Researcher: The target is the Rieske iron-sulfur subunit of a bacterial cytochrome bc1 complex.

Target sequence: MDTFLDEIRVFIQRKGNGYRAMSAVCTHLGCTVNPDEKAGEGFRCPCHGSVFDEDGRVLEGPAPAPLPCYAVSLARDGRLVVDRDRTVTADRYLMLDTASTDAEGEPA

Starting binder sequence: QIIRLNKKRFYLDYLELKIIKKLFEKFGLDFVMIFNAKDDKPLFSLQTKNGKTPFISAGNKSEDEAIEEFEKYLKELQ

A model of the two together, with the target as the first chain:
Amino acid sequence: MDTFLDEIRVFIQRKGNGYRAMSAVCTHLGCTVNPDEKAGEGFRCPCHGSVFDEDGRVLEGPAPAPLPCYAVSLARDGRLVVDRDRTVTADRYLMLDTASTDAEGEPA
Amino acid sequence: QIIRLNKKRFYLDYLELKIIKKLFEKFGLDFVMIFNAKDDKPLFSLQTKNGKTPFISAGNKSEDEAIEEFEKYLKELQ
């Protein structure tokens, strides 16, 4: 089902004014994880039932490792850039408080 | 199974980022899933506890048209 649409599977997450990029690819066998209504605001893999918390940490296997987070930056032209060669810890957010970027109506 | 990309980076352009920010604000969403079908033009699916929208491009349409399209699908998930 997800052959060509699976080339880049990344969540862009917001927390306050911070943005984070997290892989949506289960670390077990590469199925796409989805939001889970159970507590924790995390993700569940539909293939084998792995559960991740909202920061990508494994709560239930068989996934052997957390979902990686990727470096995110804001280019001067306003583009959000995700670098999949650079993993970062889950607590590293790009803060966009000045980069609301609508120069005419910035709500601060 | 190995996904090979010519670039290890992808980007959201200014309009796409603006649309995503408005959707986060308007619908109280915490995240959006992004696919890129080999052309550095991301397709967006809003992922919610009630389901997900189809993958939609923000390109070739106004900001309001894109938001309205996502709203249509979000209402269907209720």

Modeller: All structures and substitution effects here are computed predictions, not measurements.

Researcher: Binder loop residue D30 shares a backbone hydrogen bond with target R14. What does D30E do?

Modeller: Predicted affinity falls. The glutamate loses that bond and only grazes target I12 and Q13. Nearby packing also loosens, suggesting a disturbed loop.

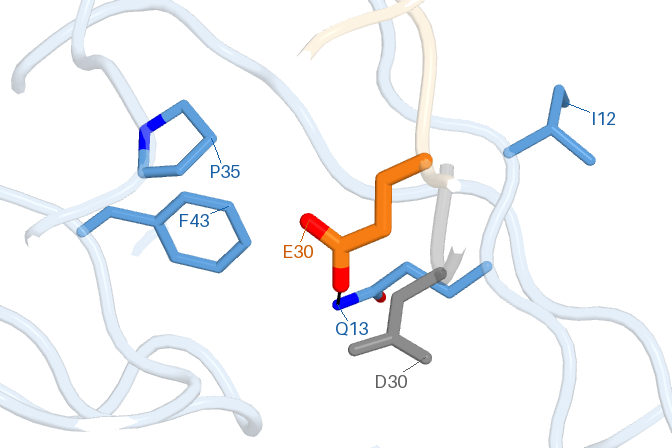
D30E near target I12 and Q13, the old binder overlaid on the new pose, with old side chain gray, new orange and target residues blue. Here and below, any dashes link polar atoms that lie close in one sampled model; the discussion ignores those that don't recur across predictions.

Researcher: And F10Y with L12E? In the binder's first strand, F10 packs against target I8, V10 and V82, and L12 against target L80.

Modeller: Predicted affinity drops sharply, and no reliable pose emerges. Both add polarity against a hydrophobic surface, so either could be responsible.

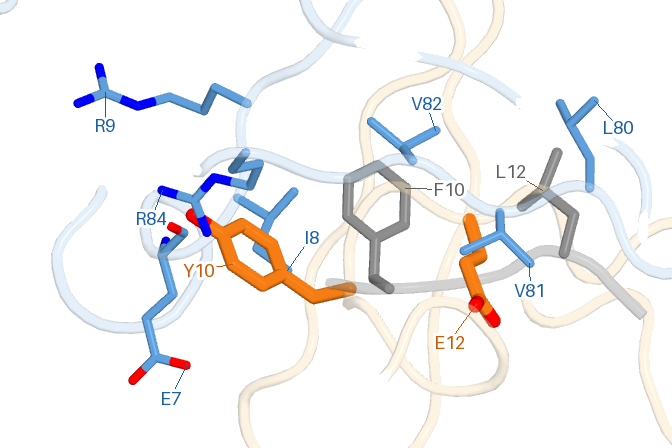
F10Y and L12E overlaid on the earlier pose, near target I8, L80 and V82.

Researcher: What about L12S with K49E, where the binder's loop lysine just brushes target E37?

Modeller: The pair comes out far behind in the prediction, without a dependable pose. Serine may be too small and polar for target L80, and glutamate may repel target E37.

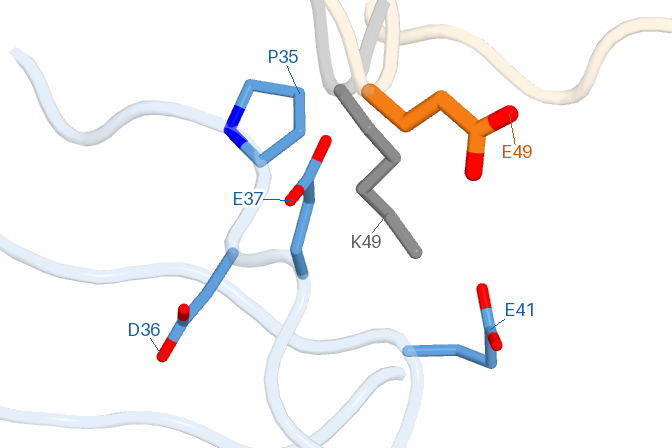
K49E overlaid on the earlier pose, near target E37 and E41.

Researcher: Next, Y14K with A37G? Binder Y14, in the first helix, skims target D77, G78 and R79; binder A37 has no lasting contact.

Modeller: They are expected to enhance affinity, and this becomes the working design. The lysine rests against target D77 and G78, while the glycine grazes target E7. Positive charge plausibly suits the aspartate, though neither substitution is isolated.

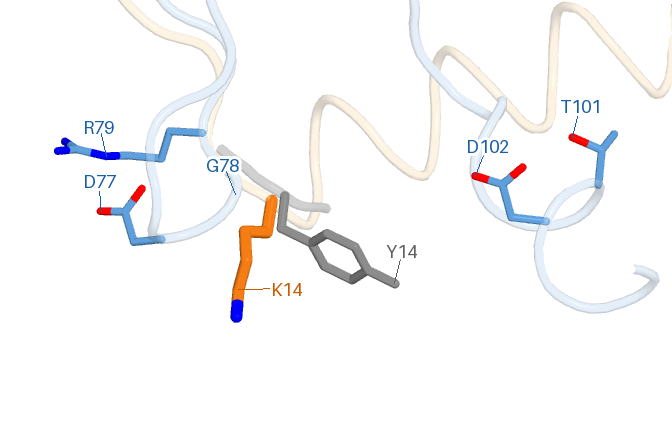
Y14K beside target D77, G78 and R79.

Researcher: How do V32H and I34D fare? These residues in the binder's second strand pair with the target's backbone at I12 and V10, and both pack against its I12.

Modeller: Predicted affinity is much lower, with no credible pose. Polar groups probably cost too much to bury against that isoleucine.

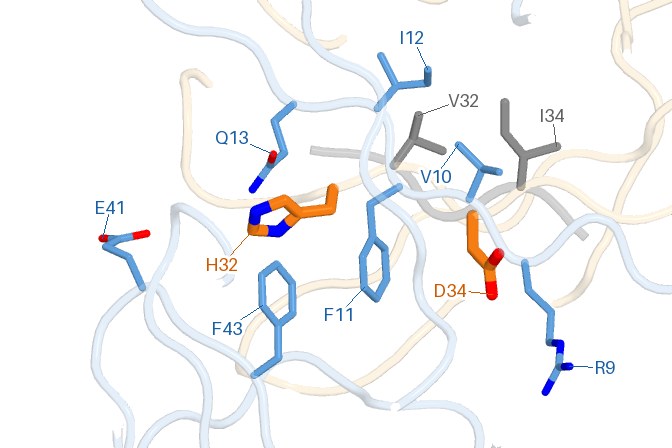
V32H and I34D near target V10 and I12.

Researcher: And K21R with D30E? In the working design, binder K21 forms a salt bridge with target D97, and binder D30 with target R14.

Modeller: Predicted affinity holds level, so neither is kept. Both bridges go, but the arginine hydrogen-bonds to target Y19 and the D97 backbone, perhaps compensating. This time the glutamate retains the backbone bond to target R14.

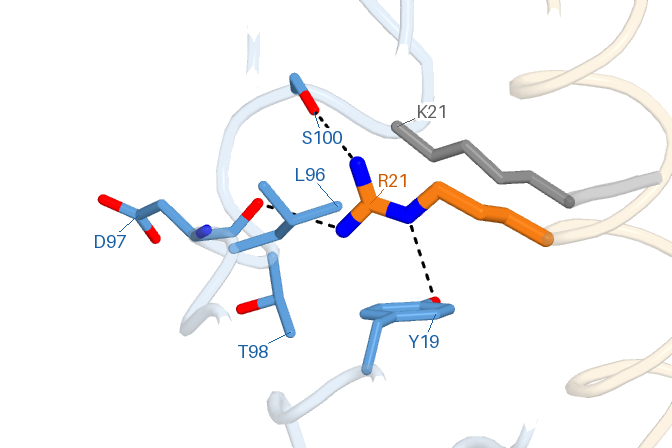
K21R near target Y19, L96 and D97.

Researcher: What of L17E with Q47N? Binder L17 leans from the helix onto target L80, and binder Q47, in the third strand, onto target P35.

Modeller: This step is predicted to diminish binding greatly, leaving the pose uncertain. Charge against the leucine is a likely cause, though the shorter asparagine may contribute.

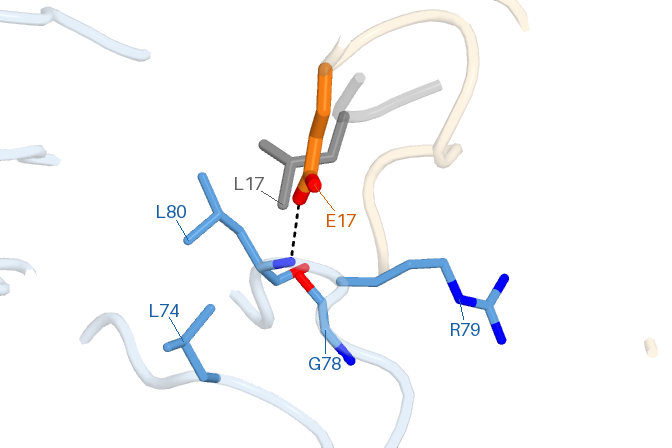
L17E near target L74 and L80.

Researcher: Suppose the binder takes F10V and L12M. Besides their hydrophobic packing, the old residues make backbone hydrogen bonds with target V82 and L80.

Modeller: Predicted affinity rises, and both join the working design. The backbone bonds survive, the valine still touches target I8, and binder Q47 gains target F11. The substituted positions actually pack less, so their contacts don't explain the gain, but both remain nonpolar.

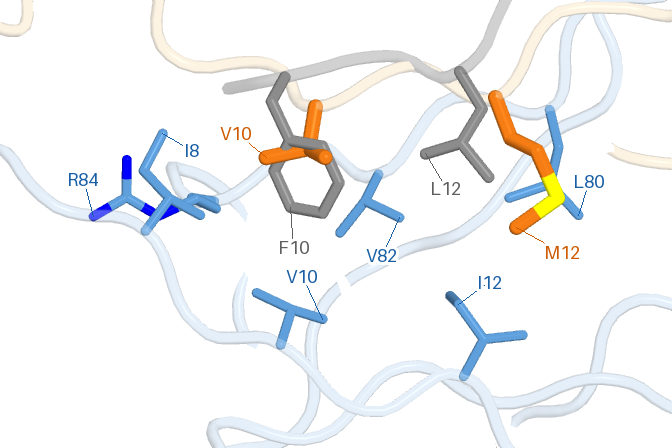
F10V and L12M near target I8, L80 and V82.

Researcher: Does I34L matter, given that binder I34 bonds to the backbone of target V10 and lies against target I12?

Modeller: Predicted affinity barely moves, and isoleucine stays. Leucine preserves both interactions, presumably because its size and chemistry are so similar.

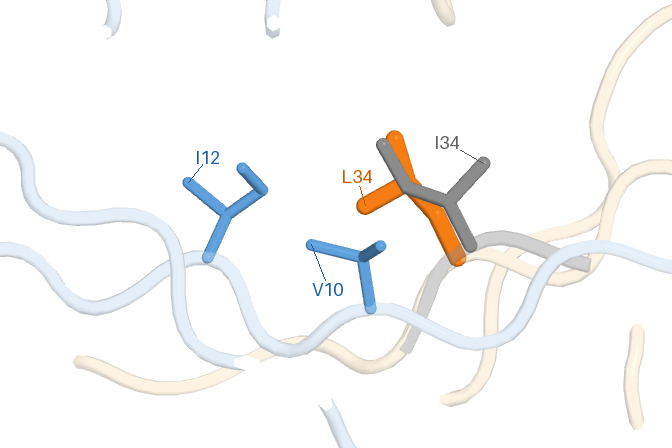
I34L beside target V10 and I12.

Researcher: And V10L with K18F? Binder V10 packs against target I8, while helix residue K18 has no consistent partner.

Modeller: The prediction is essentially a tie, so the working design stands. Leucine also reaches target V82, and the phenylalanine finds nothing. Binder position 10 seems to accept different aliphatic sizes.

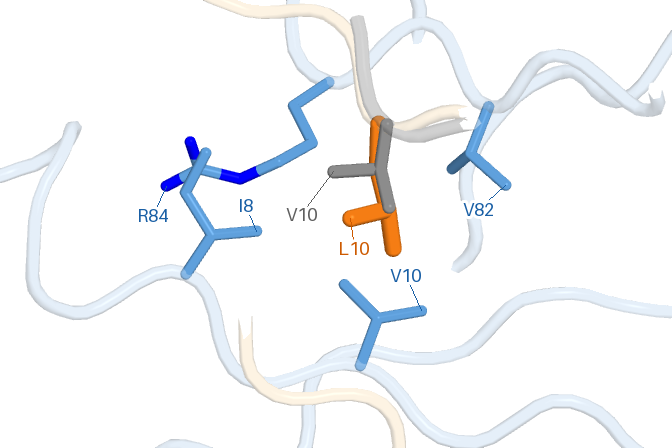
V10L near target I8 and V82.

Researcher: What happens with K21A, at the binder lysine that pairs with target D97?

Modeller: It is expected to reduce affinity. Alanine only brushes target R14 and Y19, and binder N36 loses its backbone bond to target I8. Since arginine is tolerated without the salt bridge, a long, polar side chain may matter more than that particular pairing.

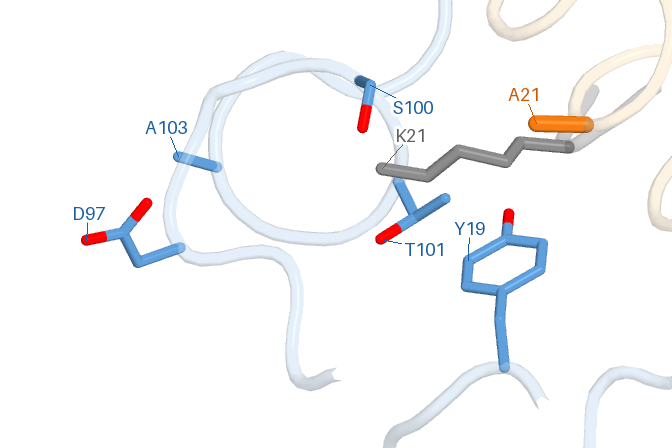
K21A near target Y19 and D97.

Researcher: How about K18W with K49R? Binder K18 is free of steady contacts, and binder K49 only skims target E37.

Modeller: They come out far behind in the prediction. Neither site's contacts change, yet binder L29 and D30 lose a hydrogen bond and a salt bridge to target R14. Why the effect travels there is unclear.

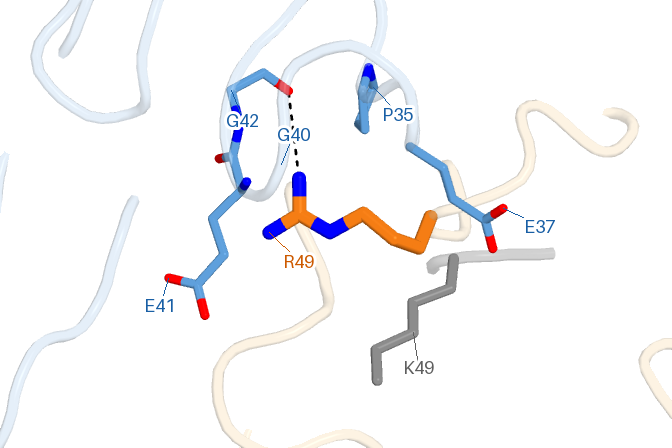
K49R near target E37 and E41.

Researcher: Binder F31, in the second strand, covers target F11, Q13 and F43. What does F31I give?

Modeller: It is predicted to boost binding and enters the working design, although binder K21 loses its salt bridge. Isoleucine keeps both target phenylalanines and lets go of Q13. A compact, beta-branched residue may fit this aromatic patch better while favoring the strand.

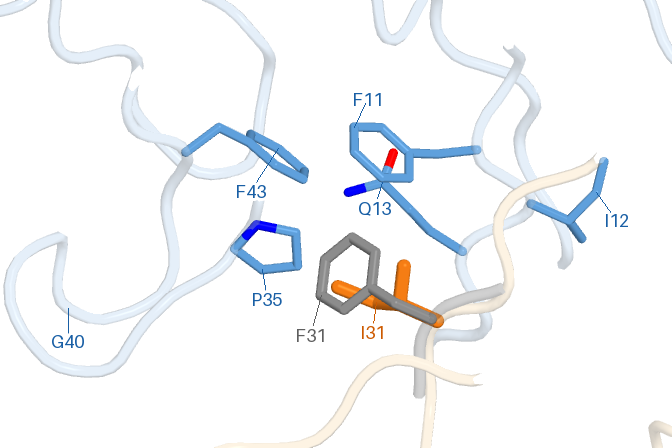
F31I beside target F11, Q13 and F43.

Researcher: Then I31N with V32S? Binder I31 sits on those phenylalanines, and binder V32 on target I12.

Modeller: Predicted affinity is lower. Asparagine keeps target F11 but loses F43, and serine retains only its backbone bond to target I12. Strand pairing apparently needs hydrophobic cover too.

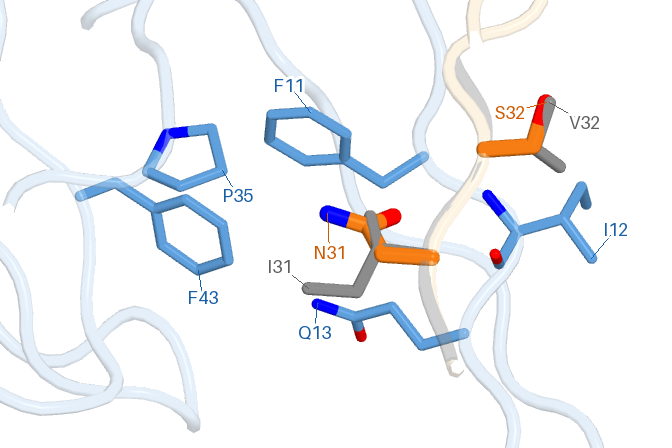
I31N and V32S near target F11, I12 and F43.

Researcher: What about D13Y with M33V? Binder loop residue D13 grazes target G78 and R79, while binder M33 reaches target R9, F11, A24 and T32.

Modeller: Predicted affinity falls steeply, and the binder shifts. Its first strand slips register, with the tyrosine now pairing with target V82, and the valine only skims target V10 and F11. Lost methionine reach or added tyrosine bulk could be the cause.

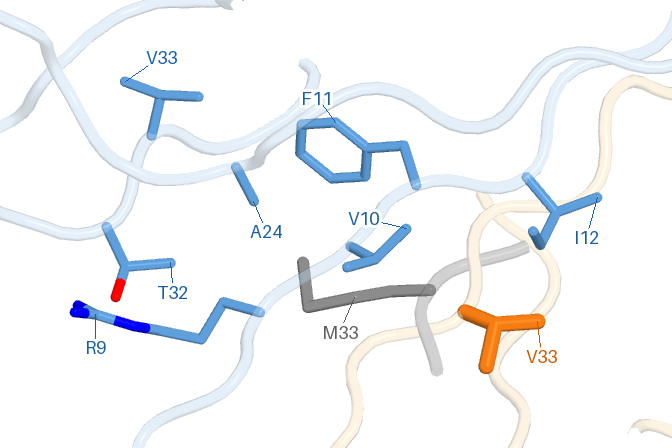
M33V near target F11, A24 and T32.

Researcher: And D30H with I34Y? Binder D30 holds target R14 through backbone and charge, and binder I34 lies against target I12.

Modeller: These are expected to reduce affinity severely. Both positions lose their backbone bonds and make only glancing contact. Histidine gives up the negative charge, and tyrosine may be too bulky for the paired strands.

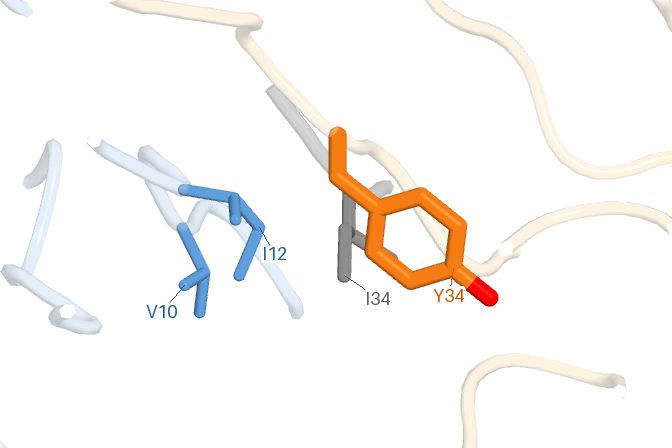
I34Y near target V10 and I12.

Researcher: In the binder's second strand, F35 rests on target E7 and R9. What comes of F35Y?

Modeller: Predicted affinity is about the same, so phenylalanine remains. Tyrosine gains a hydrogen bond to target E7 but loses target R9, possibly an even trade.

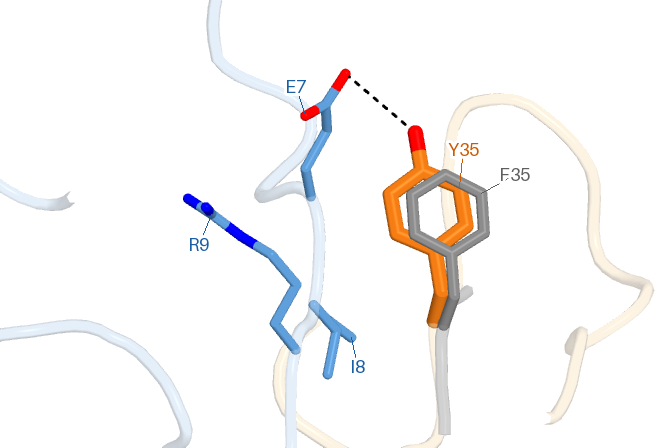
F35Y beside target E7 and R9.

Researcher: Which design is best overall, and what does this target want?

Modeller: The working design carrying F10V, M12 in place of L12, Y14K, F31I and A37G comes out far ahead of the start in the prediction, with a confidently modelled interface.

Its sequence is: QIIRLNKKRVYMDKLELKIIKKLFEKFGLDIVMIFNGKDDKPLFSLQTKNGKTPFISAGNKSEDEAIEEFEKYLKELQ

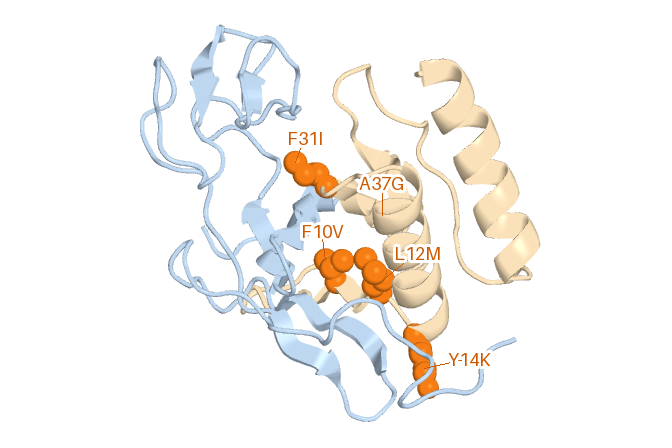
The final complex, with target pale blue, binder pale orange and side chains that differ from the start as orange spheres.

Modeller: The predictions favor strand pairing backed by hydrophobic packing. Binder positions 10 and 12 pair with target V82 and L80 and suit nonpolar side chains, with binder L17 covering L80. Binder positions 32, 34 and 36 pair with target I12, V10 and I8. Positions 31, 32 and 34 favor moderately sized aliphatic residues, notably isoleucine at 31 against target F11 and F43, alongside a long methionine at 33.

Around that core, the predictions favor binder D30 against target R14, lysine or arginine at binder position 21, and possibly lysine at 14 near target D77. They disfavor polar or charged replacements at binder positions 12, 17, 31, 32 and 34, and a bulky ring at 34, though those lessons all come from paired substitutions.